Client: I have a nanobody of 118 residues and its target, a MoaF-like domain-containing protein from Pseudomonadota.

The target: MTMSLDRFPVGMKMDVSYPEFQVSLTLLSTTQLKFEIREGPFARAEVVDIDVLPLGNGLFAVSWQEKNGAAVASIQDHDRHLVHSFAALSSGELRRMTGTFTITRPSDVAGDEGARSQPVLNVANHQQTETRHG

The starting nanobody: QVQLVESGGGLVQPGGSLRLSCVDSRSISIYSFKNWYRQAPGKERELVAALSFDGDTKYADSVKGRFTISRDNAKNTVYLQMRDLKPEDTAVYYCNLIESPWSRESPWGQGTQVTVSS

Here is the predicted structure of the unmutated complex.
């Protein structure tokens, strides 16, 4: 049972846009994420316990329990940047939403500090440049 | 379907106080977010106060320090305590109870009229 975490590194952020609200997700550890809704009458943040299940083909299942009683399961398509979410509410209602997201990975941010004082020729990752044609 | 009942509005002089109440057919403890909105004639409905299930509150700048949102689960009631009322506070006030951001938008009640006249 090998889980691939290469596409789910600690520190990864997702900014998700659903039709009815926006939420930011931050992976705090391999078992916890923080979600943050910054706008509106339900603005709040919460740290939740998660499990990440790689499904293949760039798909990941992520689920958690919220303090307000909602149970959420999301299928995240990291190739198409779509997320399909299912929320079971404490009332018994099942809600379904599809959203889009953008990702910021820790490696995308962490490299800027070292490069600031030295113009360094960027050597692209070899596997990245060799294997990616268009 | 209207399932919310707002009450407690009325005519009051500037500087006066009113306490609005909101009840629902279901227990208010199931709602993670309890809100008061208001709508003056010819204006958009605006958020006045919000209370989240964990006790955090949020207020419109125009009412901070004058209005307080609260709940009493034993009485199954959400309140808006309004103090130091001003003519600009004249509006129909609506309670809005949301179980989760995942929920569909809740239906609006009939509201309760607050009139502040000099």
């Amino acid at each position: 049972m090998t889980m691939s975490l290469d596409r789910f590194p600690v520190g990864m952020k997702m900014d998700v846009s659903y039709p009815e609200f926006q939420v930011s997700l931050t992976l705090l550890s391999t078992t916890q994420l923080k979600f943050e809704i910054r706008e509106g009458p339900f603005a709040r943040a919460e740290v939740v316990d998660i499990d990440v299940l790689p499904l293949g083909n760039g798909l990941f299942a992520v689920s958690w329990q919220e303090k307000n009683g909602a149970a959420v399961a999301s299928i995240q398509d990291h190739d198409r940047h779509l997320v399909h979410s299912f929320a079971a509410l404490s009332s018994g209602e099942l809600r379904r939403m599809t959203g889009t997201f953008t990702i910021t990975r820790p490696s995308d941010v962490a490299g800027d500090e070292g490069a600031r004082s030295q113009p360094v020729l960027n050597v692209a990752n070899h596997q990245q440049t060799e294997t990616r044609h268009g | 379907q209207v399932q919310l009942v707002e009450s407690g509005g009325g005519l009051v002089q500037p500087g006066g106080s009113l306490r609005l109440s909101c009840v629902d057919s279901r227990s208010i403890s199931i709602y993670s977010f309890k809100n008061w909105y208001r709508q003056a004639p010819g204006k958009e409905r605006e958020l006045v106060a919000a209370l989240s299930f964990d006790g955090d509150t949020k207020y419109a700048d125009s009412v901070k320090g004058r209005f307080t949102i609260s709940r009493d689960n034993a009485k199954n009631t959400v309140y808006l305590q309004m103090r130091d009322l001003k003519p600009e506070d004249t509006a129909v006030y609506y309670c809005n109870l949301i179980e989760s951001p995942w929920s569909r938008e809740s239906p609006w009640g009939q509201g309760t009229q607050v009139t502040v006249s000099s």

How does it sit?

Consultant: The predictions give it no dependable position on the target. Every structure and binding effect we discuss, however plausible, is computed rather than measured. Numbering runs sequentially along each chain, without an antibody scheme. Each variant is compared with the reference, meaning the best design so far.

Client: With threonine in place of Ser103 and glutamate in place of Arg104, both in the binder's CDR3, does it become less sticky?

Consultant: Neither original residue has a known partner yet. Yes, the variant is predicted to be less sticky. It also finds no settled position, so contacts cannot explain the decline, and the starting design remains the reference.

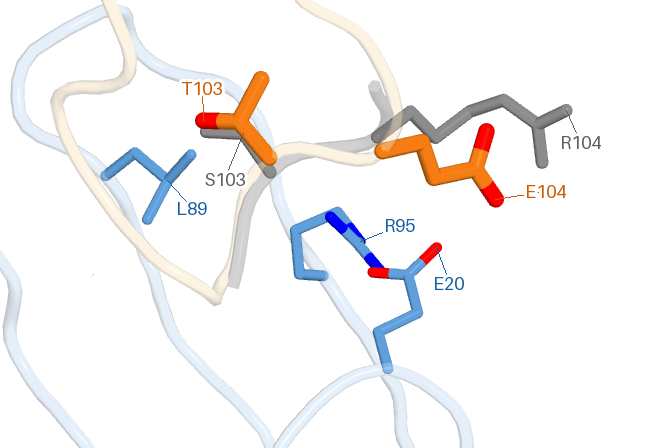
Threonine in place of Ser103 and glutamate in place of Arg104, with old side chains gray, new ones orange, and target Glu20, Leu89 and Arg95 blue. Only one of the repeated predictions is pictured each time, with dashes for its possible hydrogen bonds; a bond that most other predictions lack is treated as absent in the text.

Client: Would you expect asparagine in place of Lys58, in CDR2, to loosen the hold?

Consultant: The lysine's partners are likewise unknown. No, the predicted hold tightens, and this becomes the reference. The binder now settles, with Asn58 hydrogen-bonding to the backbone of target Gly40. A short, neutral amide may suit that loop better than a long, charged lysine.

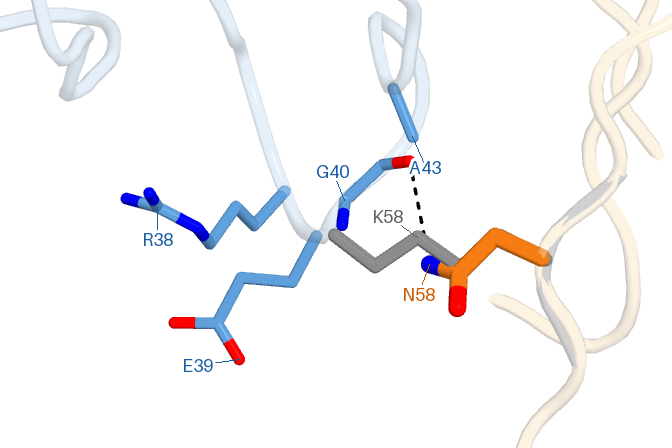
Asparagine in place of Lys58 near target Glu39 and Gly40, with the old binder laid onto the new pose.

Client: Does tryptophan in place of both Asp54 and Pro101 sacrifice binding strength?

Consultant: Asp54, in CDR2, forms salt bridges with target Arg44 and Lys67, while Pro101, in CDR3, rests against target Phe21 and Phe42. Yes, predicted strength falls sharply, and the binder loses its defined position. Lost charge pairing or added bulk could be responsible. We keep neither mutation.

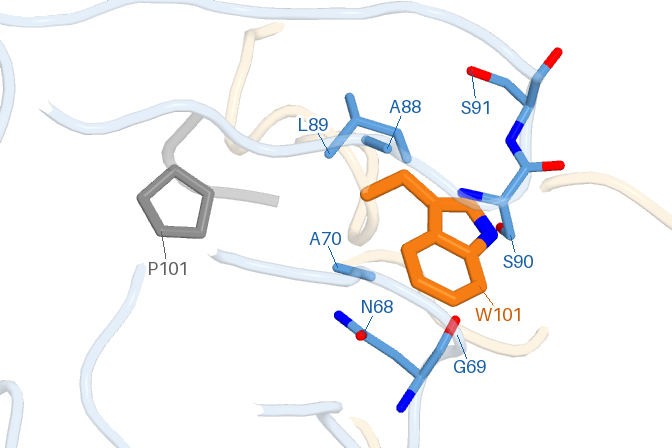
Tryptophan in place of Pro101 near target Asn68, Leu89 and Ser90, with the variant laid onto the earlier design's pose.

Client: What is your best estimate for tyrosine in place of Phe33 with arginine in place of Glu105?

Consultant: Phe33, in CDR1, lies against target Phe42 and Arg44; Glu105, in CDR3, has no lasting partner. Binding strengthens greatly by this estimate, so both mutations enter the reference. Tyr33 keeps the same neighbours. Arg105 meets target Phe42, forms a salt bridge with target Glu20 and hydrogen-bonds to its backbone. That charge match plausibly helps, though the pair shares the credit.

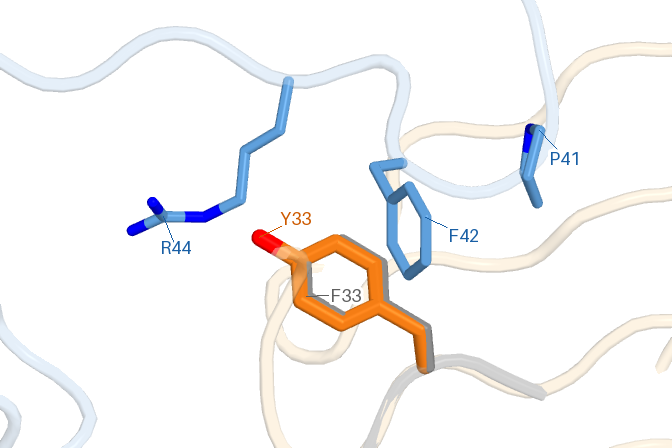
Tyrosine in place of Phe33 near target Phe42 and Arg44, with the old binder laid onto the new pose.

Client: With arginine in place of Tyr33 and tyrosine in place of Asp56, does binding retain, exceed or fall short of the reference's?

Consultant: Tyr33 sits against target Phe42 and Arg44, and Asp56, in CDR2, only grazes target Ala43, Arg44 and Ala45. Predicted binding falls far short, with no reliable placement. Trading a ring for a positive charge beside Arg44 looks unfavorable, but losing the aspartate may matter too.

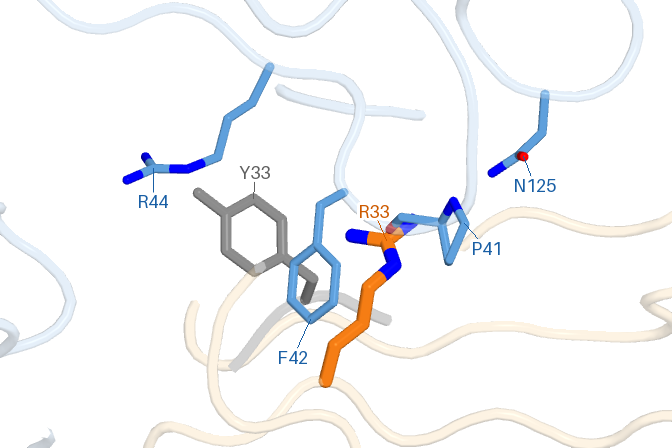
Arginine in place of Tyr33, with target Pro41, Phe42 and Arg44.

Client: Ile98, in CDR3, contacts target Phe42. What would you anticipate from tyrosine in place of Ile98?

Consultant: A predicted decline. The tyrosine reaches target Pro41 as well as Phe42, but the binder's Arg105 loses its contacts with target Glu20 and Phe42. The larger ring may displace a more valuable interaction, so isoleucine stays.

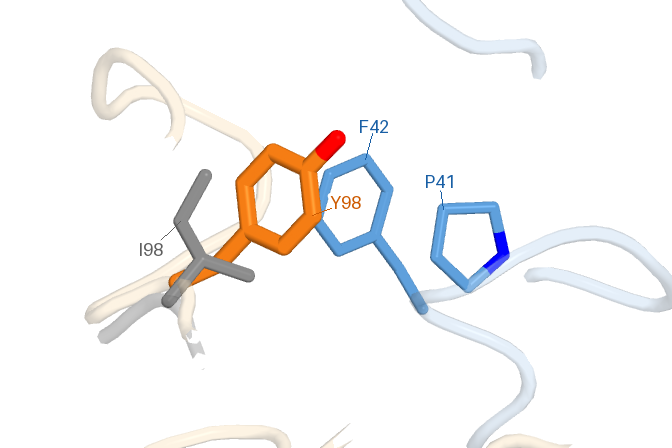
Tyrosine in place of Ile98, beside target Pro41 and Phe42.

Client: Both Tyr33 and Ile98 touch target Phe42, and Tyr33 also touches Arg44. With phenylalanine in place of Tyr33 and glutamate in place of Ile98, is the binder less sticky?

Consultant: Yes, far less in the prediction. Both positions keep their partners, and binder Trp102 gains target Leu89. However, salt bridges disappear from binder Asp54 to target Arg44 and from binder Arg104 to target Glu93. A charge against Phe42's nonpolar ring may be costly, although the missing tyrosine hydroxyl could contribute.

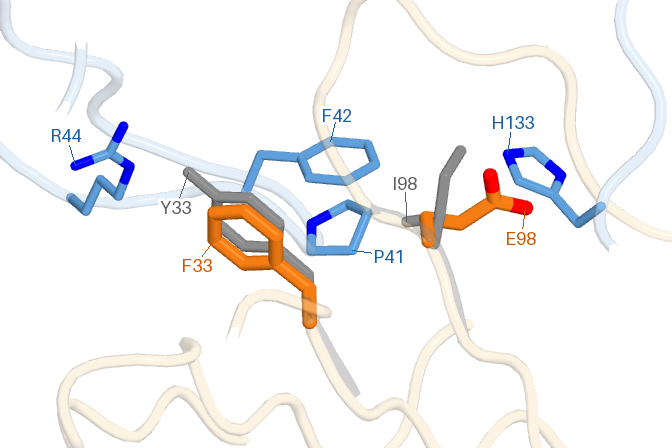
Phenylalanine in place of Tyr33 and glutamate in place of Ile98, with target Pro41, Phe42 and Arg44.

Client: Would arginine in place of both Tyr31 and Asp54 loosen the hold?

Consultant: Tyr31, in CDR1, leans on target Lys67 and Asn68, and Asp54 pairs with target Arg44. Yes, the modelled hold loosens considerably. Arg31 hydrogen-bonds to Asn68's backbone and binder Tyr33 to Arg44, but Arg54 merely brushes Lys67, and binder Phe53 loses Arg44 and Lys67. This positive patch probably repels the added arginines.

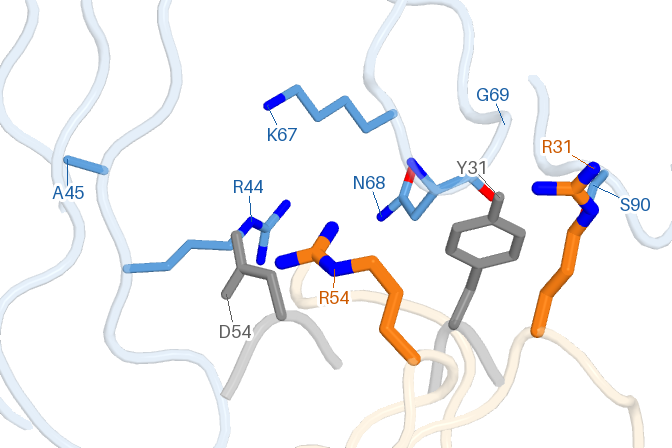
Arginine in place of Tyr31 and Asp54, near target Arg44, Lys67 and Asn68.

Client: Phe53, in CDR2, lies against target Arg44, Lys67 and Asn68. Does tyrosine in place of Phe53 sacrifice strength?

Consultant: No, predicted strength improves, and the mutation joins the reference. The ring still meets Arg44 and Asn68, and the residue now hydrogen-bonds to Arg44. The hydroxyl likely suits these polar surroundings while preserving the aromatic surface.

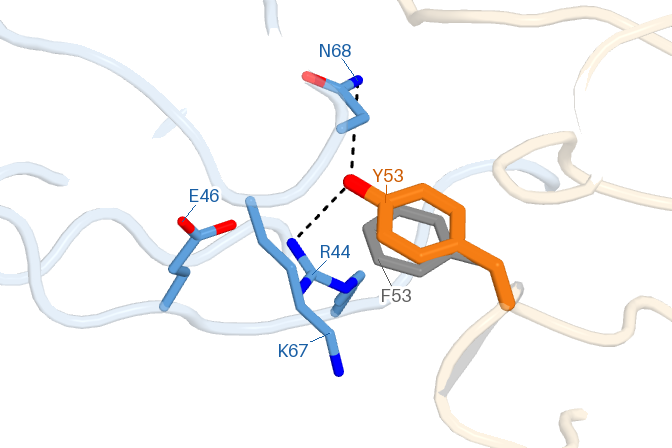
Tyrosine in place of Phe53, with target Arg44, Glu46, Lys67 and Asn68.

Client: Does alanine in place of Ser100 strengthen, weaken or preserve binding?

Consultant: This CDR3 serine only skims target Phe42, Asn68 and Leu89. The mutation weakens binding greatly by this estimate, leaving no settled arrangement. Such light contacts don't explain that; perhaps the hydroxyl supports the loop's own shape.

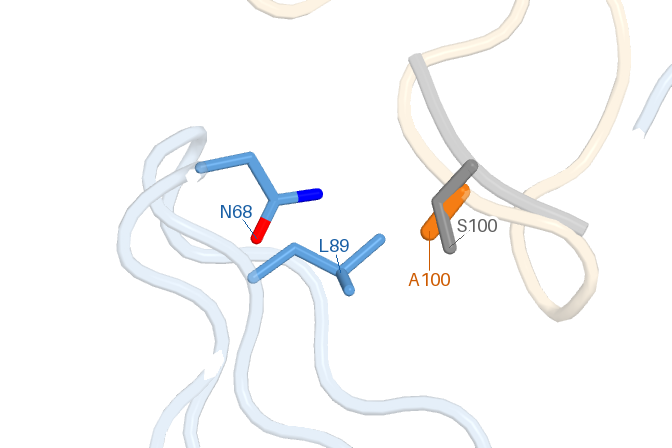
Alanine in place of Ser100, near target Asn68 and Leu89.

Client: Arg105 pairs with target Glu20 and touches Phe42. How does tyrosine in place of Arg105 compare with the reference?

Consultant: Its predicted binding falls well short. Tyrosine retains Phe42 but loses the salt bridge and backbone hydrogen bond with Glu20. As the only mutation here, it suggests that arginine's charge and reach matter beyond simply covering Phe42.

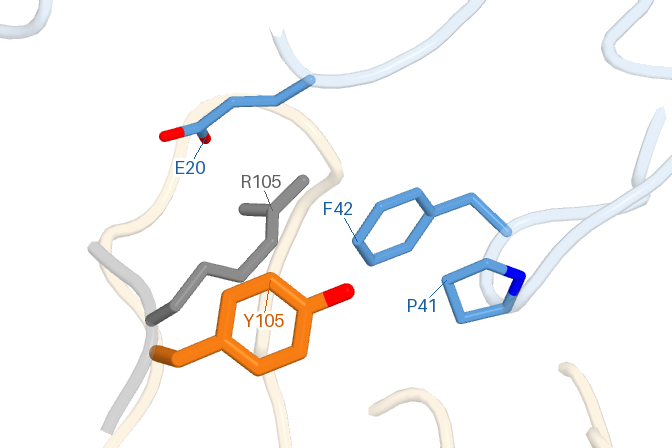
Tyrosine in place of Arg105, with target Glu20, Pro41 and Phe42.

Client: What would you anticipate from glycine in place of Arg104 and proline in place of Arg105?

Consultant: Arg104 forms a salt bridge with target Glu93 and touches target Arg95 despite their like charges; Arg105 holds target Glu20 and Phe42. I would anticipate a steep decline in predicted binding, and the binder's position becomes uncertain. Both charge pairings are removed, and glycine and proline may also reshape CDR3.

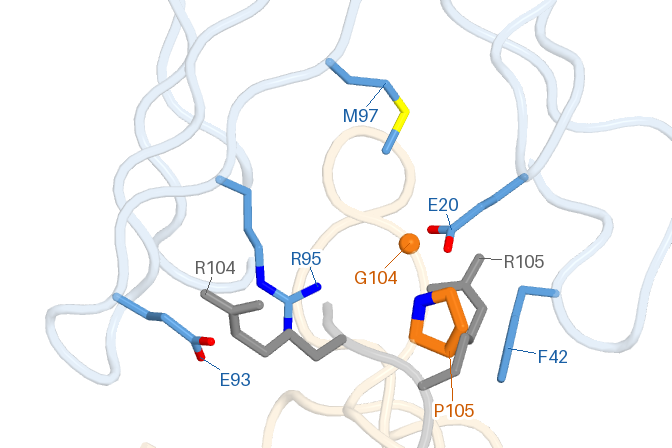
Glycine in place of Arg104 and proline in place of Arg105, with target Glu20, Phe42, Glu93 and Arg95.

Client: With phenylalanine in place of Ser29 and tyrosine in place of Asn58, does the binder become less sticky?

Consultant: Ser29, in CDR1, has no persistent partner, and Asn58 now only brushes target Glu39, Gly40 and Ala43. No, it is predicted to be stickier, and both mutations enter the reference. Tyr58 rests against Glu39 and Gly40, while binder Tyr53 gains target Lys67 and binder Asp56 gains target Arg44. A broad ring may cover this loop well. Phe29 makes no lasting contact, though an indirect contribution remains possible.

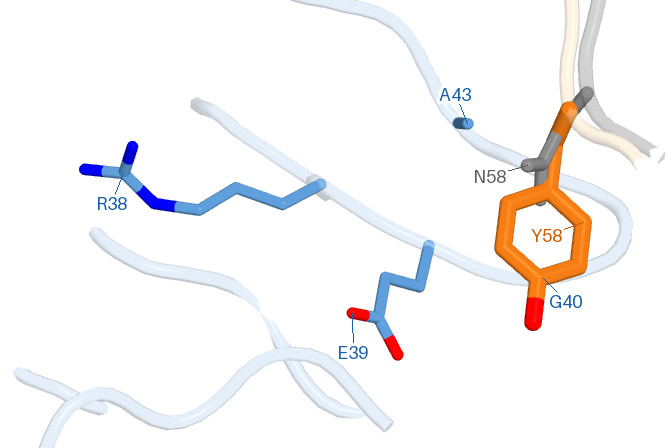
Tyrosine in place of Asn58, near target Arg38, Glu39, Gly40 and Ala43.

Client: Would you expect isoleucine in place of Trp102 to loosen the hold?

Consultant: This CDR3 tryptophan nestles among target Tyr18, Phe21, Ser85, Ala87, Arg95 and Met97, and its backbone hydrogen-bonds to Arg95. Yes, the predicted hold loosens drastically, with no dependable placement left. Isoleucine is hydrophobic too, but probably too small and differently shaped to replace the flat indole.

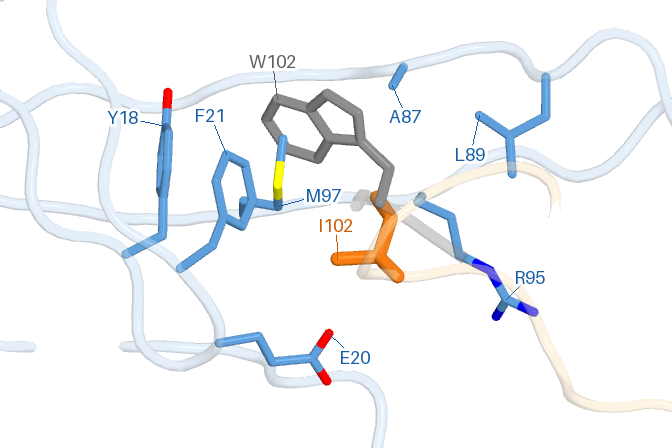
Isoleucine in place of Trp102, with target Tyr18, Phe21, Ala87, Arg95 and Met97.

Client: Ser52, in CDR2, touches target Arg44. Does glutamine in place of Ser52 sacrifice strength?

Consultant: Yes, a great deal in the prediction. Glutamine hydrogen-bonds to Arg44 and the backbone of target Ala43, and CDR3 gains contacts with target Ile37 and Val72. Yet binder Tyr31 and Asp54 both lose target Lys67, and binder Asn35 loses target Pro41. The longer side chain seems to shift the fit at a cost its new bonds cannot repay.

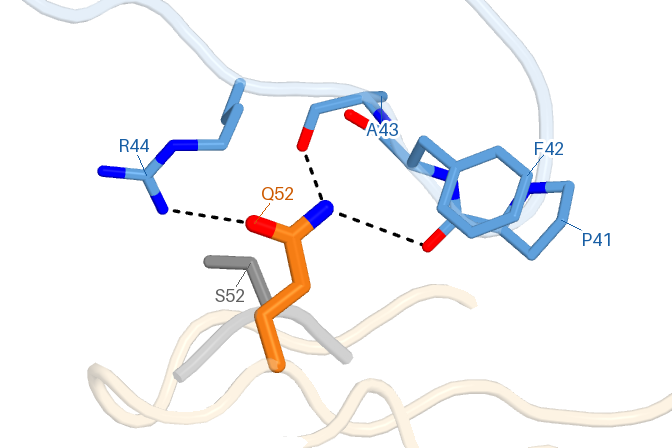
Glutamine in place of Ser52, with target Pro41, Phe42, Ala43 and Arg44.

Client: Tyr58 covers target Glu39 and Gly40. What is your estimate for aspartate in place of Tyr58?

Consultant: Binding weakens greatly by this estimate. Aspartate hydrogen-bonds to Gly40's backbone, as asparagine did, but gives up the ring's coverage and brings negative charge near Glu39, both plausible costs. CDR3 again gains target Ile37 and Val72, while binder Arg104 loses target Arg95. Tyrosine stays.

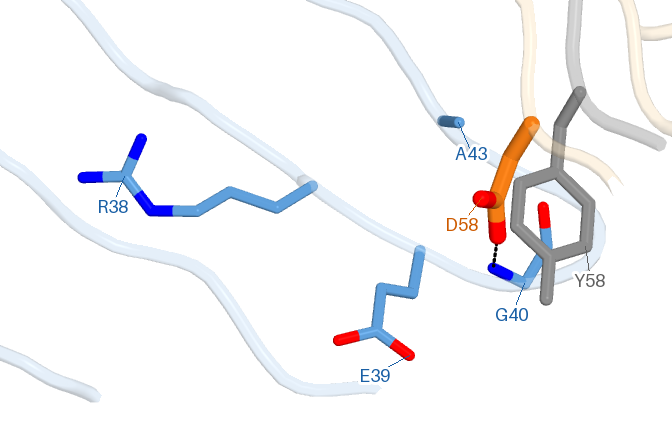
Aspartate in place of Tyr58, near target Arg38, Glu39 and Gly40.

Client: Which design comes out best overall?

Consultant: The one with phenylalanine in place of Ser29, tyrosine in place of Phe33, Phe53 and Lys58, and arginine in place of Glu105. It has a well-defined modelled interface and is predicted to bind far better than the start.

Its sequence: QVQLVESGGGLVQPGGSLRLSCVDSRSIFIYSYKNWYRQAPGKERELVAALSYDGDTYYADSVKGRFTISRDNAKNTVYLQMRDLKPEDTAVYYCNLIESPWSRRSPWGQGTQVTVSS

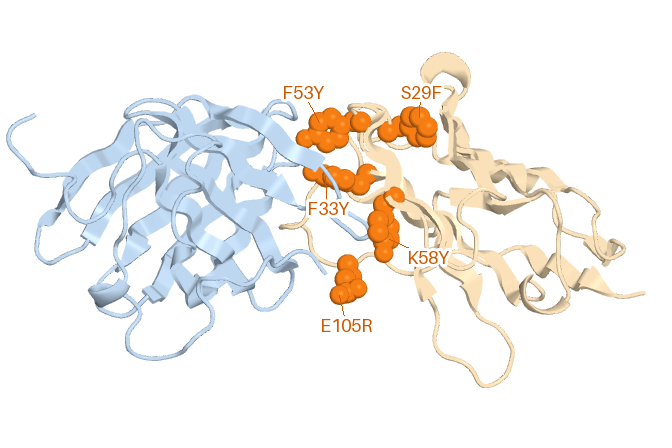
The whole final complex, with the target pale blue, the binder pale orange, and side chains differing from the start as orange spheres.

Client: So what does this target want from a binder?

Consultant: In CDR3, the predictions favor a large aromatic at 102, filling the largely hydrophobic site around target Tyr18, Phe21 and Met97. They favor keeping Ile98 and Pro101 against target Phe42, serine at 100, and Arg104 opposite target Glu93. Binder Glu99, never varied, hydrogen-bonds to target Asn68, Ser90 and Ser91. Arginine is preferred at 105, although its pairing with target Glu20 is not evident in the final model.

Around target Arg44 and Lys67, the predictions favor tyrosines at binder positions 31, 33 and 53, a small serine at 52 and a negative charge at 54. Position 58 does best with a neutral side chain, apparently tyrosine, against target Glu39 and Gly40.

They disfavor positive charge facing Arg44 and Lys67, acids beside Glu39 or Phe42, and extra bulk at 52 or 98, though some of that evidence comes from paired mutations. A new contact can come with weaker predicted binding when established ones are lost.